The target is a putative acyl-CoA-binding protein from Neoptera, and the sequence shown may be one domain of it.

Target sequence: MHVITLKEKFRWAAENVKNLKEKPNEDELLEIYALYKQAEFGDCNNPQPNFLDFIGIAKWLSWNSKKGLPSENAMEEYIKHTEAIVKKYGLKE

Starting antibody Fv, heavy chain then light chain: VH: EVKLVESGGGLVQPGGSLKLSCATSGFTLSKANSYWVRQNSEKRLEWVAFINRFGDLTFYADIVKGRFTISRDNAKNTLYLQMSRLKSEDTAMYYCTRASLLLSLDLDLETLLDDWGQGTLVTVSA VL: DIQMTQTTSSLSASLGDRVTISCRASQDISNKLNWYQQKPDGTVKLLIFYASRLQSGVPSRFSGSGSGTDYSLTISNLEQEDIATYFCQQNGSNDLTFGGGTKLEIL

Modelled complex:
Amino acid sequence: MHVITLKEKFRWAAENVKNLKEKPNEDELLEIYALYKQAEFGDCNNPQPNFLDFIGIAKWLSWNSKKGLPSENAMEEYIKHTEAIVKKYGLKE
Amino acid sequence: EVKLVESGGGLVQPGGSLKLSCATSGFTLSKANSYWVRQNSEKRLEWVAFINRFGDLTFYADIVKGRFTISRDNAKNTLYLQMSRLKSEDTAMYYCTRASLLLSLDLDLETLLDDWGQGTLVTVSA
Amino acid sequence: DIQMTQTTSSLSASLGDRVTISCRASQDISNKLNWYQQKPDGTVKLLIFYASRLQSGVPSRFSGSGSGTDYSLTISNLEQEDIATYFCQQNGSNDLTFGGGTKLEIL
């Protein structure tokens, strides 16, 4: 009997958010972006981008806010947030 | 229905000032980022100014920096572009837009200009 | 800055034709490319985002393709309402640069 691993759940969650019926709001998108980056790459070690880089600054701030969160905890939070998003917006068939 | 309506354009002499307004309806302005984008006489489109949904983060194209100020009044559902020290090269049709974030297929984030107004013409001529 | 080039500035075709409008970026933009339609009255709307995804309400005869530096907008089965100028716009950097536009006329 195969038990579904945390990494498998994480990968499935990442696939599901590509197939939403409706576009999530900015707060939801930045949160799952940050958790995904933290889970995959760990702490943000990049310097803060130039202030003329709006989307880069938003992405950097959100990822950097997860500093110190271990990869497995980031995966758990990612799954939790993506499940809420899927419930809210629905998946394409 | 999402609607953006620009106003305040007109003829102005070099060195003059104008304040553009963008009245919005059909969406929650306090949840939306905005760009002003202009189209010059050669039909080229270029972004001019950006403001985030909170109003605490603004960016400007280099060619207008120090001369233009973008602002918002969420209670009035209105965006503004204050233009000063206008030059002939500022002659353009000015559009306000609703901008949003989208999750790309590589799980990155990108900006869309989802909705555009009809534009207001600014002519800078002696 | 990333430069966007639409080498064809004007294009004529007949109703029912299939046309392809090209757009080239000066560097890889990883499919972060949008297409906009500007009608003759000046109104602008988003057609395609992320190179190939249709915006809500856009007819399926519009499609986008490409990767890296080379992108295309295809319009099949041309209709009268497709008379417009089409702009590509890169979103791979934060400076939001547009192509010079391709004006489509129907004979």

Every structure described here was modelled, and every verdict on binding was computed from a predicted interface, not measured in a laboratory. Residues are numbered sequentially along each chain.

The first candidate carried one light-chain substitution, N31→G, in CDR-L1. Under N31→G, the predicted affinity of this binder did not move, and the starting design remained the template. Light-chain N31 had no steady contact with the target, and neither did the glycine. Elsewhere, the backbone of heavy-chain L105 picked up a hydrogen bond to target K18. The likely reason for the flat result is that a side chain that touched nothing had little to lose.

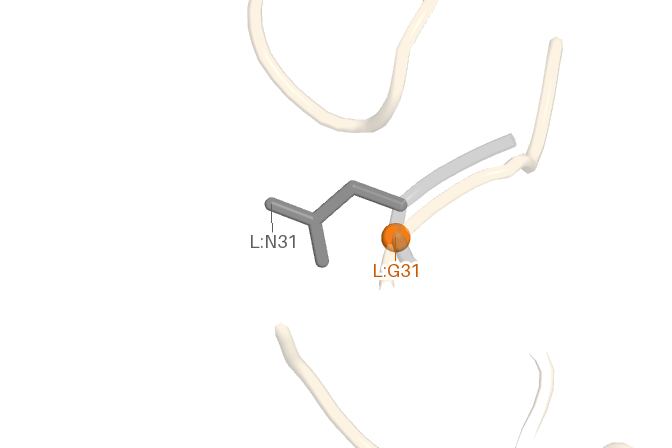
Light-chain N31→G, with the old side chain in gray and the new one in orange; the target, whose residues are blue in these close-ups, has none near enough to be drawn. Only one of the repeated predictions is pictured each time, with dashes for its possible hydrogen bonds; a bond that most other predictions lack is treated as absent in the text.

The next candidate combined two heavy-chain substitutions, N33→S in CDR-H1 and L109→F in CDR-H3. With N33→S and L109→F in place, the binder was predicted to underperform the template by a large margin, so the template was kept. In the template, heavy-chain N33 made a hydrogen bond to target E26, while L109 packed against target L29, L30, Y33 and K59. The model of the double mutant was too uncertain for its new contacts to be read. One possible reason is that the larger, rigid aromatic ring fitted poorly where leucine had been, but the two changes were made together and neither can be blamed alone.

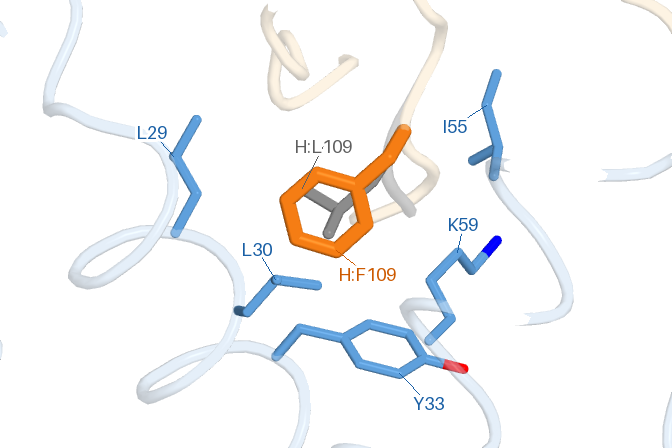
Heavy-chain L109→F, drawn with target residues L29, L30, Y33, I55 and K59.

Attention then moved to CDR-L3, with the light-chain substitution N94→L. Once N94→L was in the sequence, affinity was predicted to be lower, and the template did not change. Light-chain N94 had both packed against target D53 and hydrogen-bonded to it. Leucine kept the packing and lost the hydrogen bond. This suggests that a polar side chain suited the acidic D53 better than a greasy one, which cannot form hydrogen bonds.

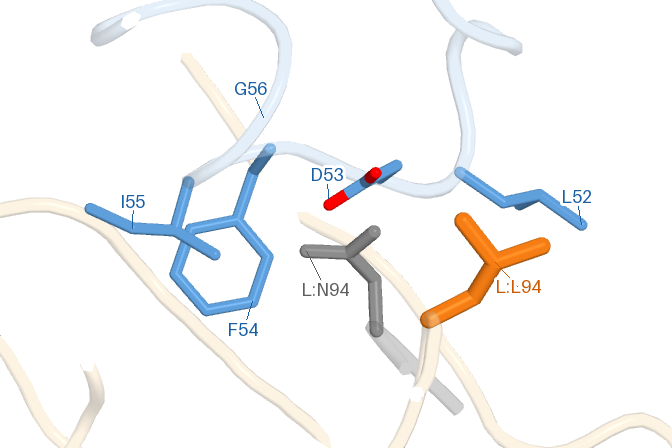
Light-chain N94→L, drawn with target residues L52, D53, F54, I55 and G56.

The following candidate changed the heavy-chain CDR-H3 by L105→P. L105→P and its predicted consequence for complex formation with the target: a gain. This candidate became the new template. Heavy-chain L105 had only grazed target K18, whereas P105 formed a hydrogen bond to K18 through its backbone. Proline stiffens a chain, which may have helped to hold the loop in a useful shape. The hydrogen bond is probably not the whole story, since a similar one appeared with light-chain G31 and brought no predicted improvement.

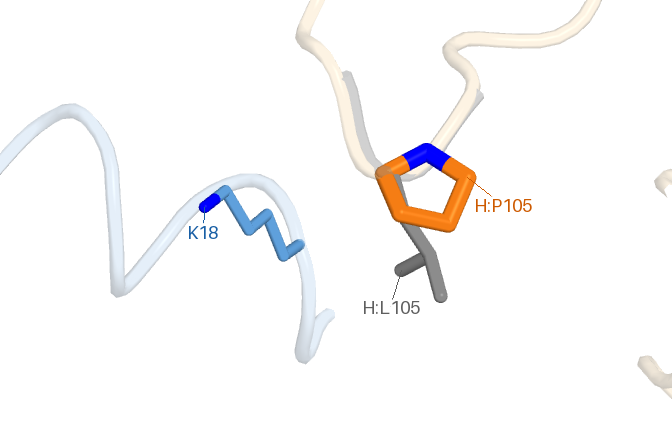
Heavy-chain L105→P, drawn with target residue K18.

Two positions earlier in the same loop, the heavy-chain substitution L103→V was tried on the P105 template. L103→V: a worse binder, by prediction, and the template stayed as it was. Heavy-chain L103 had packed against target V17. The valine made only slight contact with V17, K18 and L29, and new packing between light-chain N94 and target F54 did not make up the difference. Valine is shorter than leucine, so it probably filled this greasy spot less well.

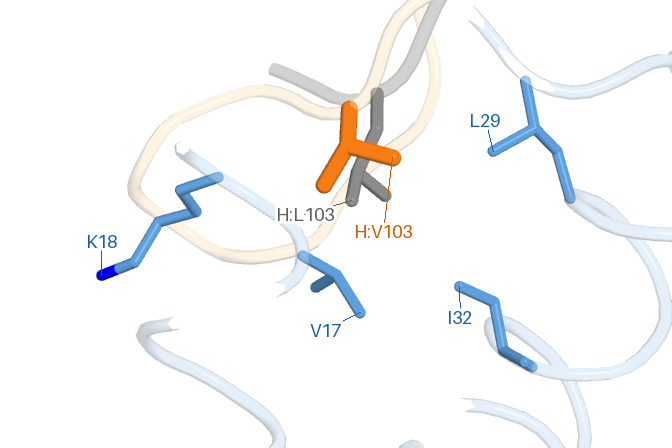
Heavy-chain L103→V, drawn with target residues V17, K18, L29 and I32.

The next candidate carried L101→I, again in the heavy-chain CDR-H3. Under L101→I, the affinity of this binder was predicted to move upward, and isoleucine was carried forward into the template. Heavy-chain L101 had packed against target E26, L30 and I55. I101 kept E26 and I55, gave up L30, and added L29 and F54. The two side chains are equally greasy and equal in size, differing only in where they branch, so the gain may reflect a better match of shape.

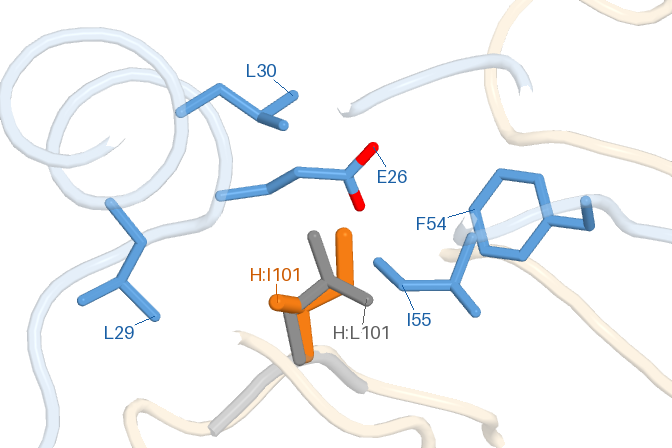
Heavy-chain L101→I, drawn with target residues E26, L29, L30, F54 and I55.

Another heavy-chain pair followed: N33→I in CDR-H1 and L57→R in CDR-H2. With N33→I and L57→R in place, the binder was predicted to outbind the template, and it took over as the template. Heavy-chain N33 had hydrogen-bonded to target E26 and packed against F54; I33 packed against E26 instead. Position 57 only brushed F54, before and after. Around them, heavy-chain W47 began to pack on target D53, R53 on N25, and S100 formed a hydrogen bond to K23. In exchange, F59 lost F51 and L52, and I101 lost E26. The contacts do not show which substitution mattered, though they do show that the N33 hydrogen bond could be given up, at least alongside R57.

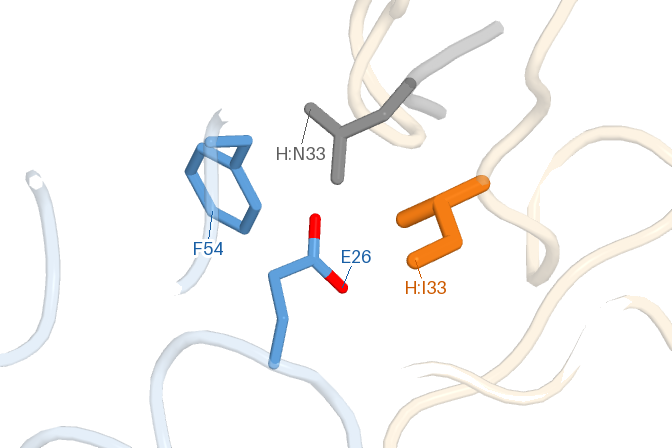
Heavy-chain N33→I, drawn with target residues E26 and F54.

Next came D106→P in the heavy-chain CDR-H3, directly after P105. Once D106→P was in the sequence, affinity was predicted to be much lower, and the template was retained. Heavy-chain D106 had no steady contact with the target, and P106 merely grazed Y36. The change was felt next door, where P105 lost its backbone hydrogen bond to target K18. Heavy-chain L103 gained packing on L29, while light-chain K32 came close to target K59, which carries the same charge. Two prolines in a row restrict a backbone severely, and this probably forced the loop out of its preferred shape.

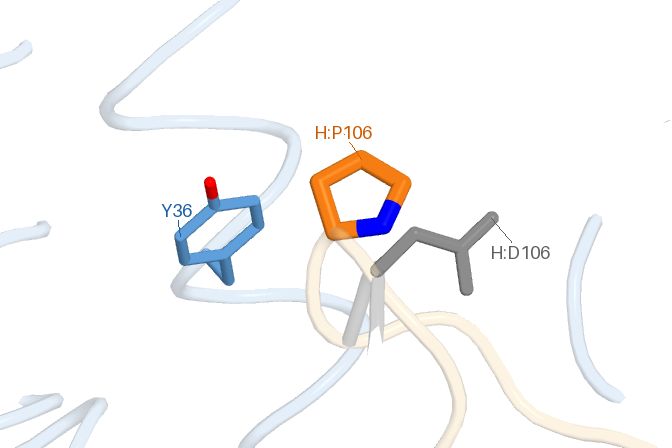
Heavy-chain D106→P, drawn with target residue Y36.

One residue further on, the heavy-chain substitution L107→G was tested by itself. With L107→G in place, the binder was predicted to underperform the template, which therefore stood. Heavy-chain L107 had packed against target K18 and Y36. Glycine only skimmed Y33 and Y36. The simplest reading is that glycine, having no side chain beyond a hydrogen, left the greasy contact unfilled.

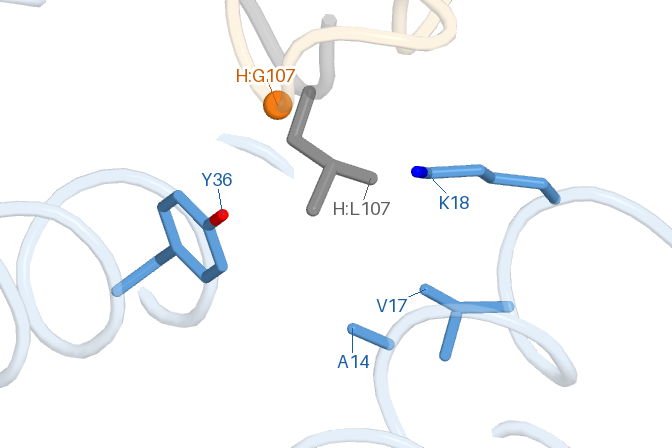
Heavy-chain L107→G, drawn with target residues A14, V17, K18 and Y36.

In CDR-H2, heavy-chain R53 was then replaced by tyrosine. R53→Y: a much worse binder, by prediction, and arginine remained in the template. R53 had packed against target N25 and E26 and formed salt bridges with E26 and D27. Y53 packed on E26 and L30 and hydrogen-bonded to D27, so it was far from idle. Heavy-chain I101 and L109 also gained contacts, while I33, W47 and F59 each lost one. A neutral side chain cannot replace a positive charge between two acids, which is the likeliest reason for the drop.

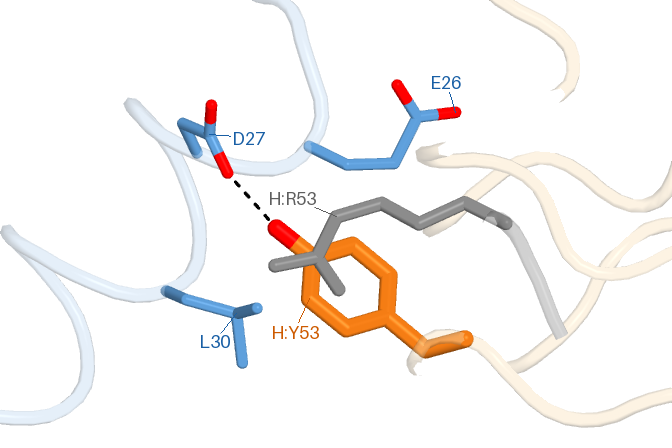
Heavy-chain R53→Y, with the old binder laid onto the new pose and target residues E26, D27 and L30 drawn.

The next candidate joined two heavy-chain CDR-H3 substitutions already met singly, D106→P and L107→G. Under D106→P and L107→G, the affinity of this binder was predicted to move downward, and the template was unchanged. P106 again only touched the edge of target Y36, G107 made slight contact with Y33 and Y36, and the backbone hydrogen bond from P105 to K18 was lost. Heavy-chain L103 gained packing on L29 and I32. The predicted loss was plain, whereas D106→P alone had given a large one. Flexible glycine may have eased some of the strain beside the prolines, but the contacts do not prove it.

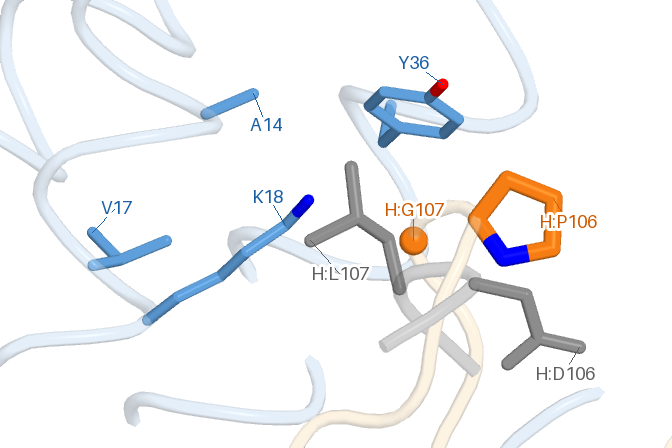
Heavy-chain D106→P and L107→G, drawn with target residues A14, V17, K18 and Y36.

Heavy-chain position 53 was then revisited with isoleucine, R53→I. With R53→I in place, the binder was predicted to fall far short of the template, so arginine was kept once more. The salt bridges to target E26 and D27 vanished, and I53 packed on F54 instead. The whole pose shifted: heavy-chain I33 exchanged E26 for F54, F59 gained F51, I101 gained E26, W47 lost D53, and light-chain N94 lost G56. As with tyrosine, the missing positive charge is the probable cause.

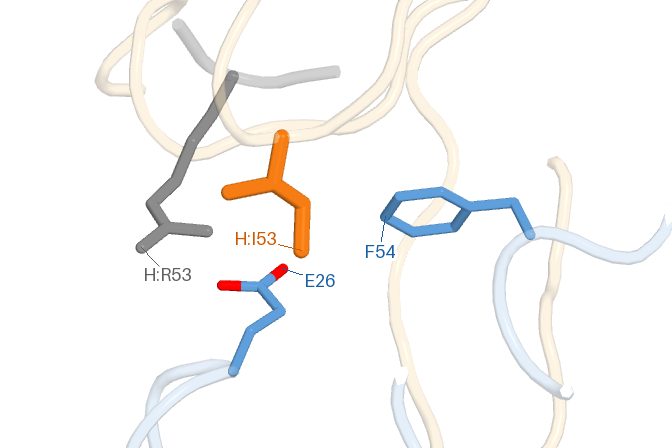
Heavy-chain R53→I, with the old binder laid onto the new pose and target residues E26 and F54 drawn.

Also in CDR-H2, the heavy-chain substitution F50→S was examined. Once F50→S was in the sequence, affinity was predicted to be lower, and the template did not move. Heavy-chain F50 had packed against target F54. Serine made only slight contact with D53 and F54. Heavy-chain F59 gained L52 and D53, and light-chain N94 gained F51, but I33 lost E26. A small polar side chain was probably a poor stand-in for an aromatic ring facing another aromatic ring.

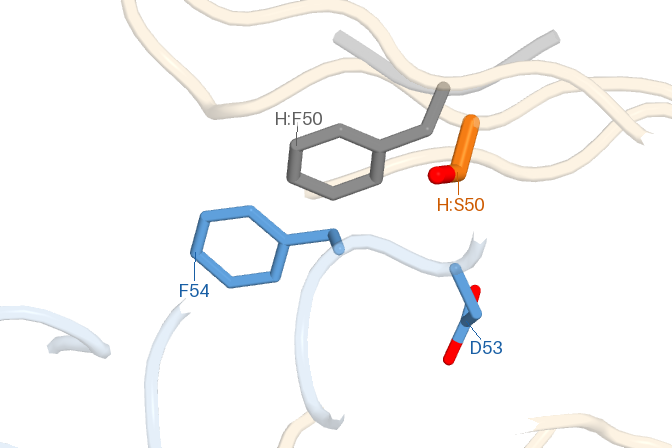
Heavy-chain F50→S, drawn with target residues D53 and F54.

The next candidate paired L103→M with D106→P, both in the heavy-chain CDR-H3. L103→M and D106→P and their predicted consequence for complex formation with the target: a large loss. The template was left alone. M103 kept the packing on target V17 and added I32, so contact at 103 was not obviously damaged. P106 only grazed Y36. The P105 hydrogen bond to K18 disappeared, as did heavy-chain L107's packing on K18 and light-chain N94's on G56. Since D106→P alone had also brought a large predicted loss, the strained loop is a reasonable suspect, but methionine was never judged separately.

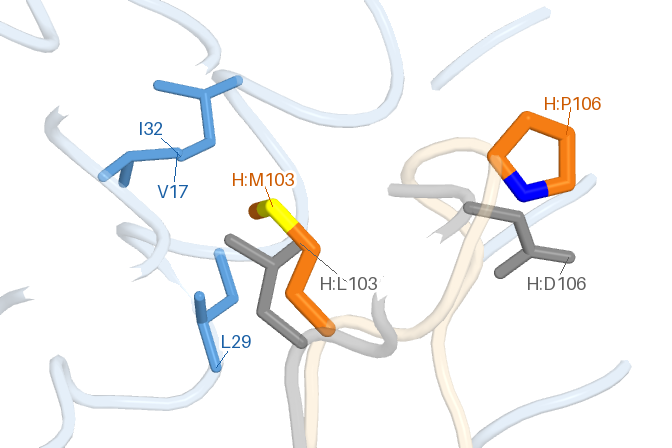
Heavy-chain L103→M and D106→P, drawn with target residues V17, L29 and I32.

D106→P on the heavy chain next appeared together with D95→F in the light-chain CDR-L3. D106→P and D95→F: a much worse binder, by prediction, and the template held. Light-chain D95 had packed against target L52 while lying close to D53, an acid of the same charge. Removing that repulsion might sound attractive, yet the resulting model was too uncertain to show what F95 did. The proline had already been costly alone, so the effect of phenylalanine stayed unresolved.

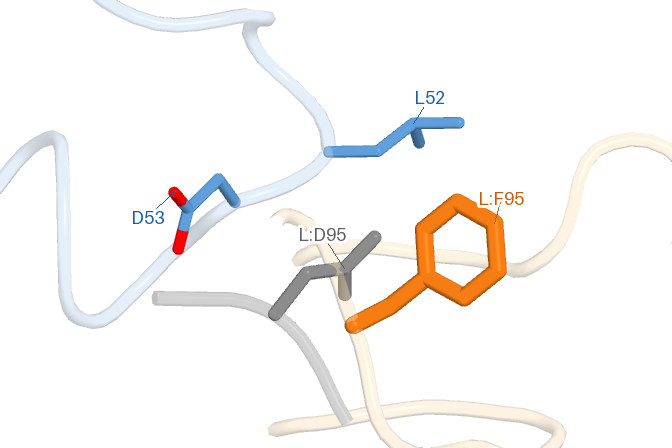
Light-chain D95→F, drawn with target residues L52 and D53.

Beside the critical arginine, the heavy-chain CDR-H2 substitution F54→L was tried. Under F54→L, the affinity of this binder was predicted to stay where it was, and the template was kept. Heavy-chain F54 had only brushed target D27, and L54 made no steady contact. With so little contact at the outset, trading one greasy side chain for another probably changed little that mattered.

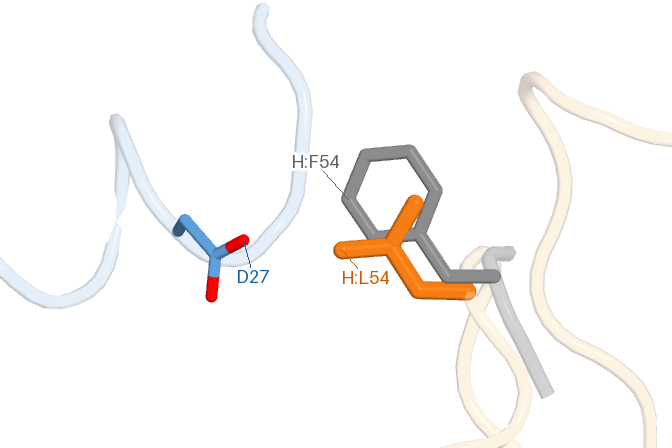
Heavy-chain F54→L, drawn with target residue D27.

The overall best design was therefore the template carrying heavy-chain N33→I, L57→R, L101→I and L105→P, with the light chain unchanged. It was predicted to bind far better than the starting design.

Final heavy and light chains: VH: EVKLVESGGGLVQPGGSLKLSCATSGFTLSKAISYWVRQNSEKRLEWVAFINRFGDRTFYADIVKGRFTISRDNAKNTLYLQMSRLKSEDTAMYYCTRASILLSPDLDLETLLDDWGQGTLVTVSA VL: DIQMTQTTSSLSASLGDRVTISCRASQDISNKLNWYQQKPDGTVKLLIFYASRLQSGVPSRFSGSGSGTDYSLTISNLEQEDIATYFCQQNGSNDLTFGGGTKLEIL

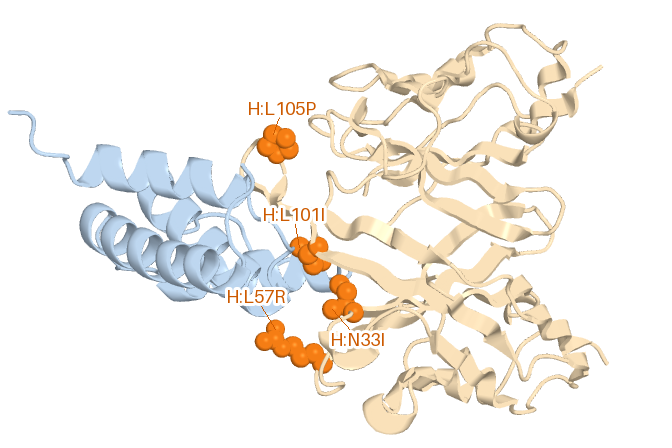
The whole final complex, with the target in pale blue, the binder in pale orange, and the side chains that differ from the start shown as orange spheres.

What did this target want from a binder, as far as the predictions go? They favored a positive charge at heavy-chain 53, facing target E26 and D27; both neutral replacements brought large predicted losses, even when tyrosine kept a hydrogen bond. They favored an aromatic side chain at heavy-chain 50, against target F54.

The heavy-chain CDR-H3 needed well-sized greasy side chains against the target's helices. Isoleucine was preferred to leucine at 101, leucine to valine at 103, and leucine to glycine at 107. Leucine at 109 made broad contacts, but phenylalanine was tested there only alongside another change. Proline was favored at 105 and best avoided at 106, where every candidate carrying it lost ground.

On the light chain, asparagine was favored over leucine at 94, near target D53. The benefit of heavy-chain I33 and R57 belongs to the pair until they are separated. Light-chain 31 and heavy-chain 54, which hardly met the target, tolerated the changes tried. The broad lesson is to match charge with opposite charge, fill greasy surfaces with side chains of the right size, and treat the shape of the loop as part of the interface.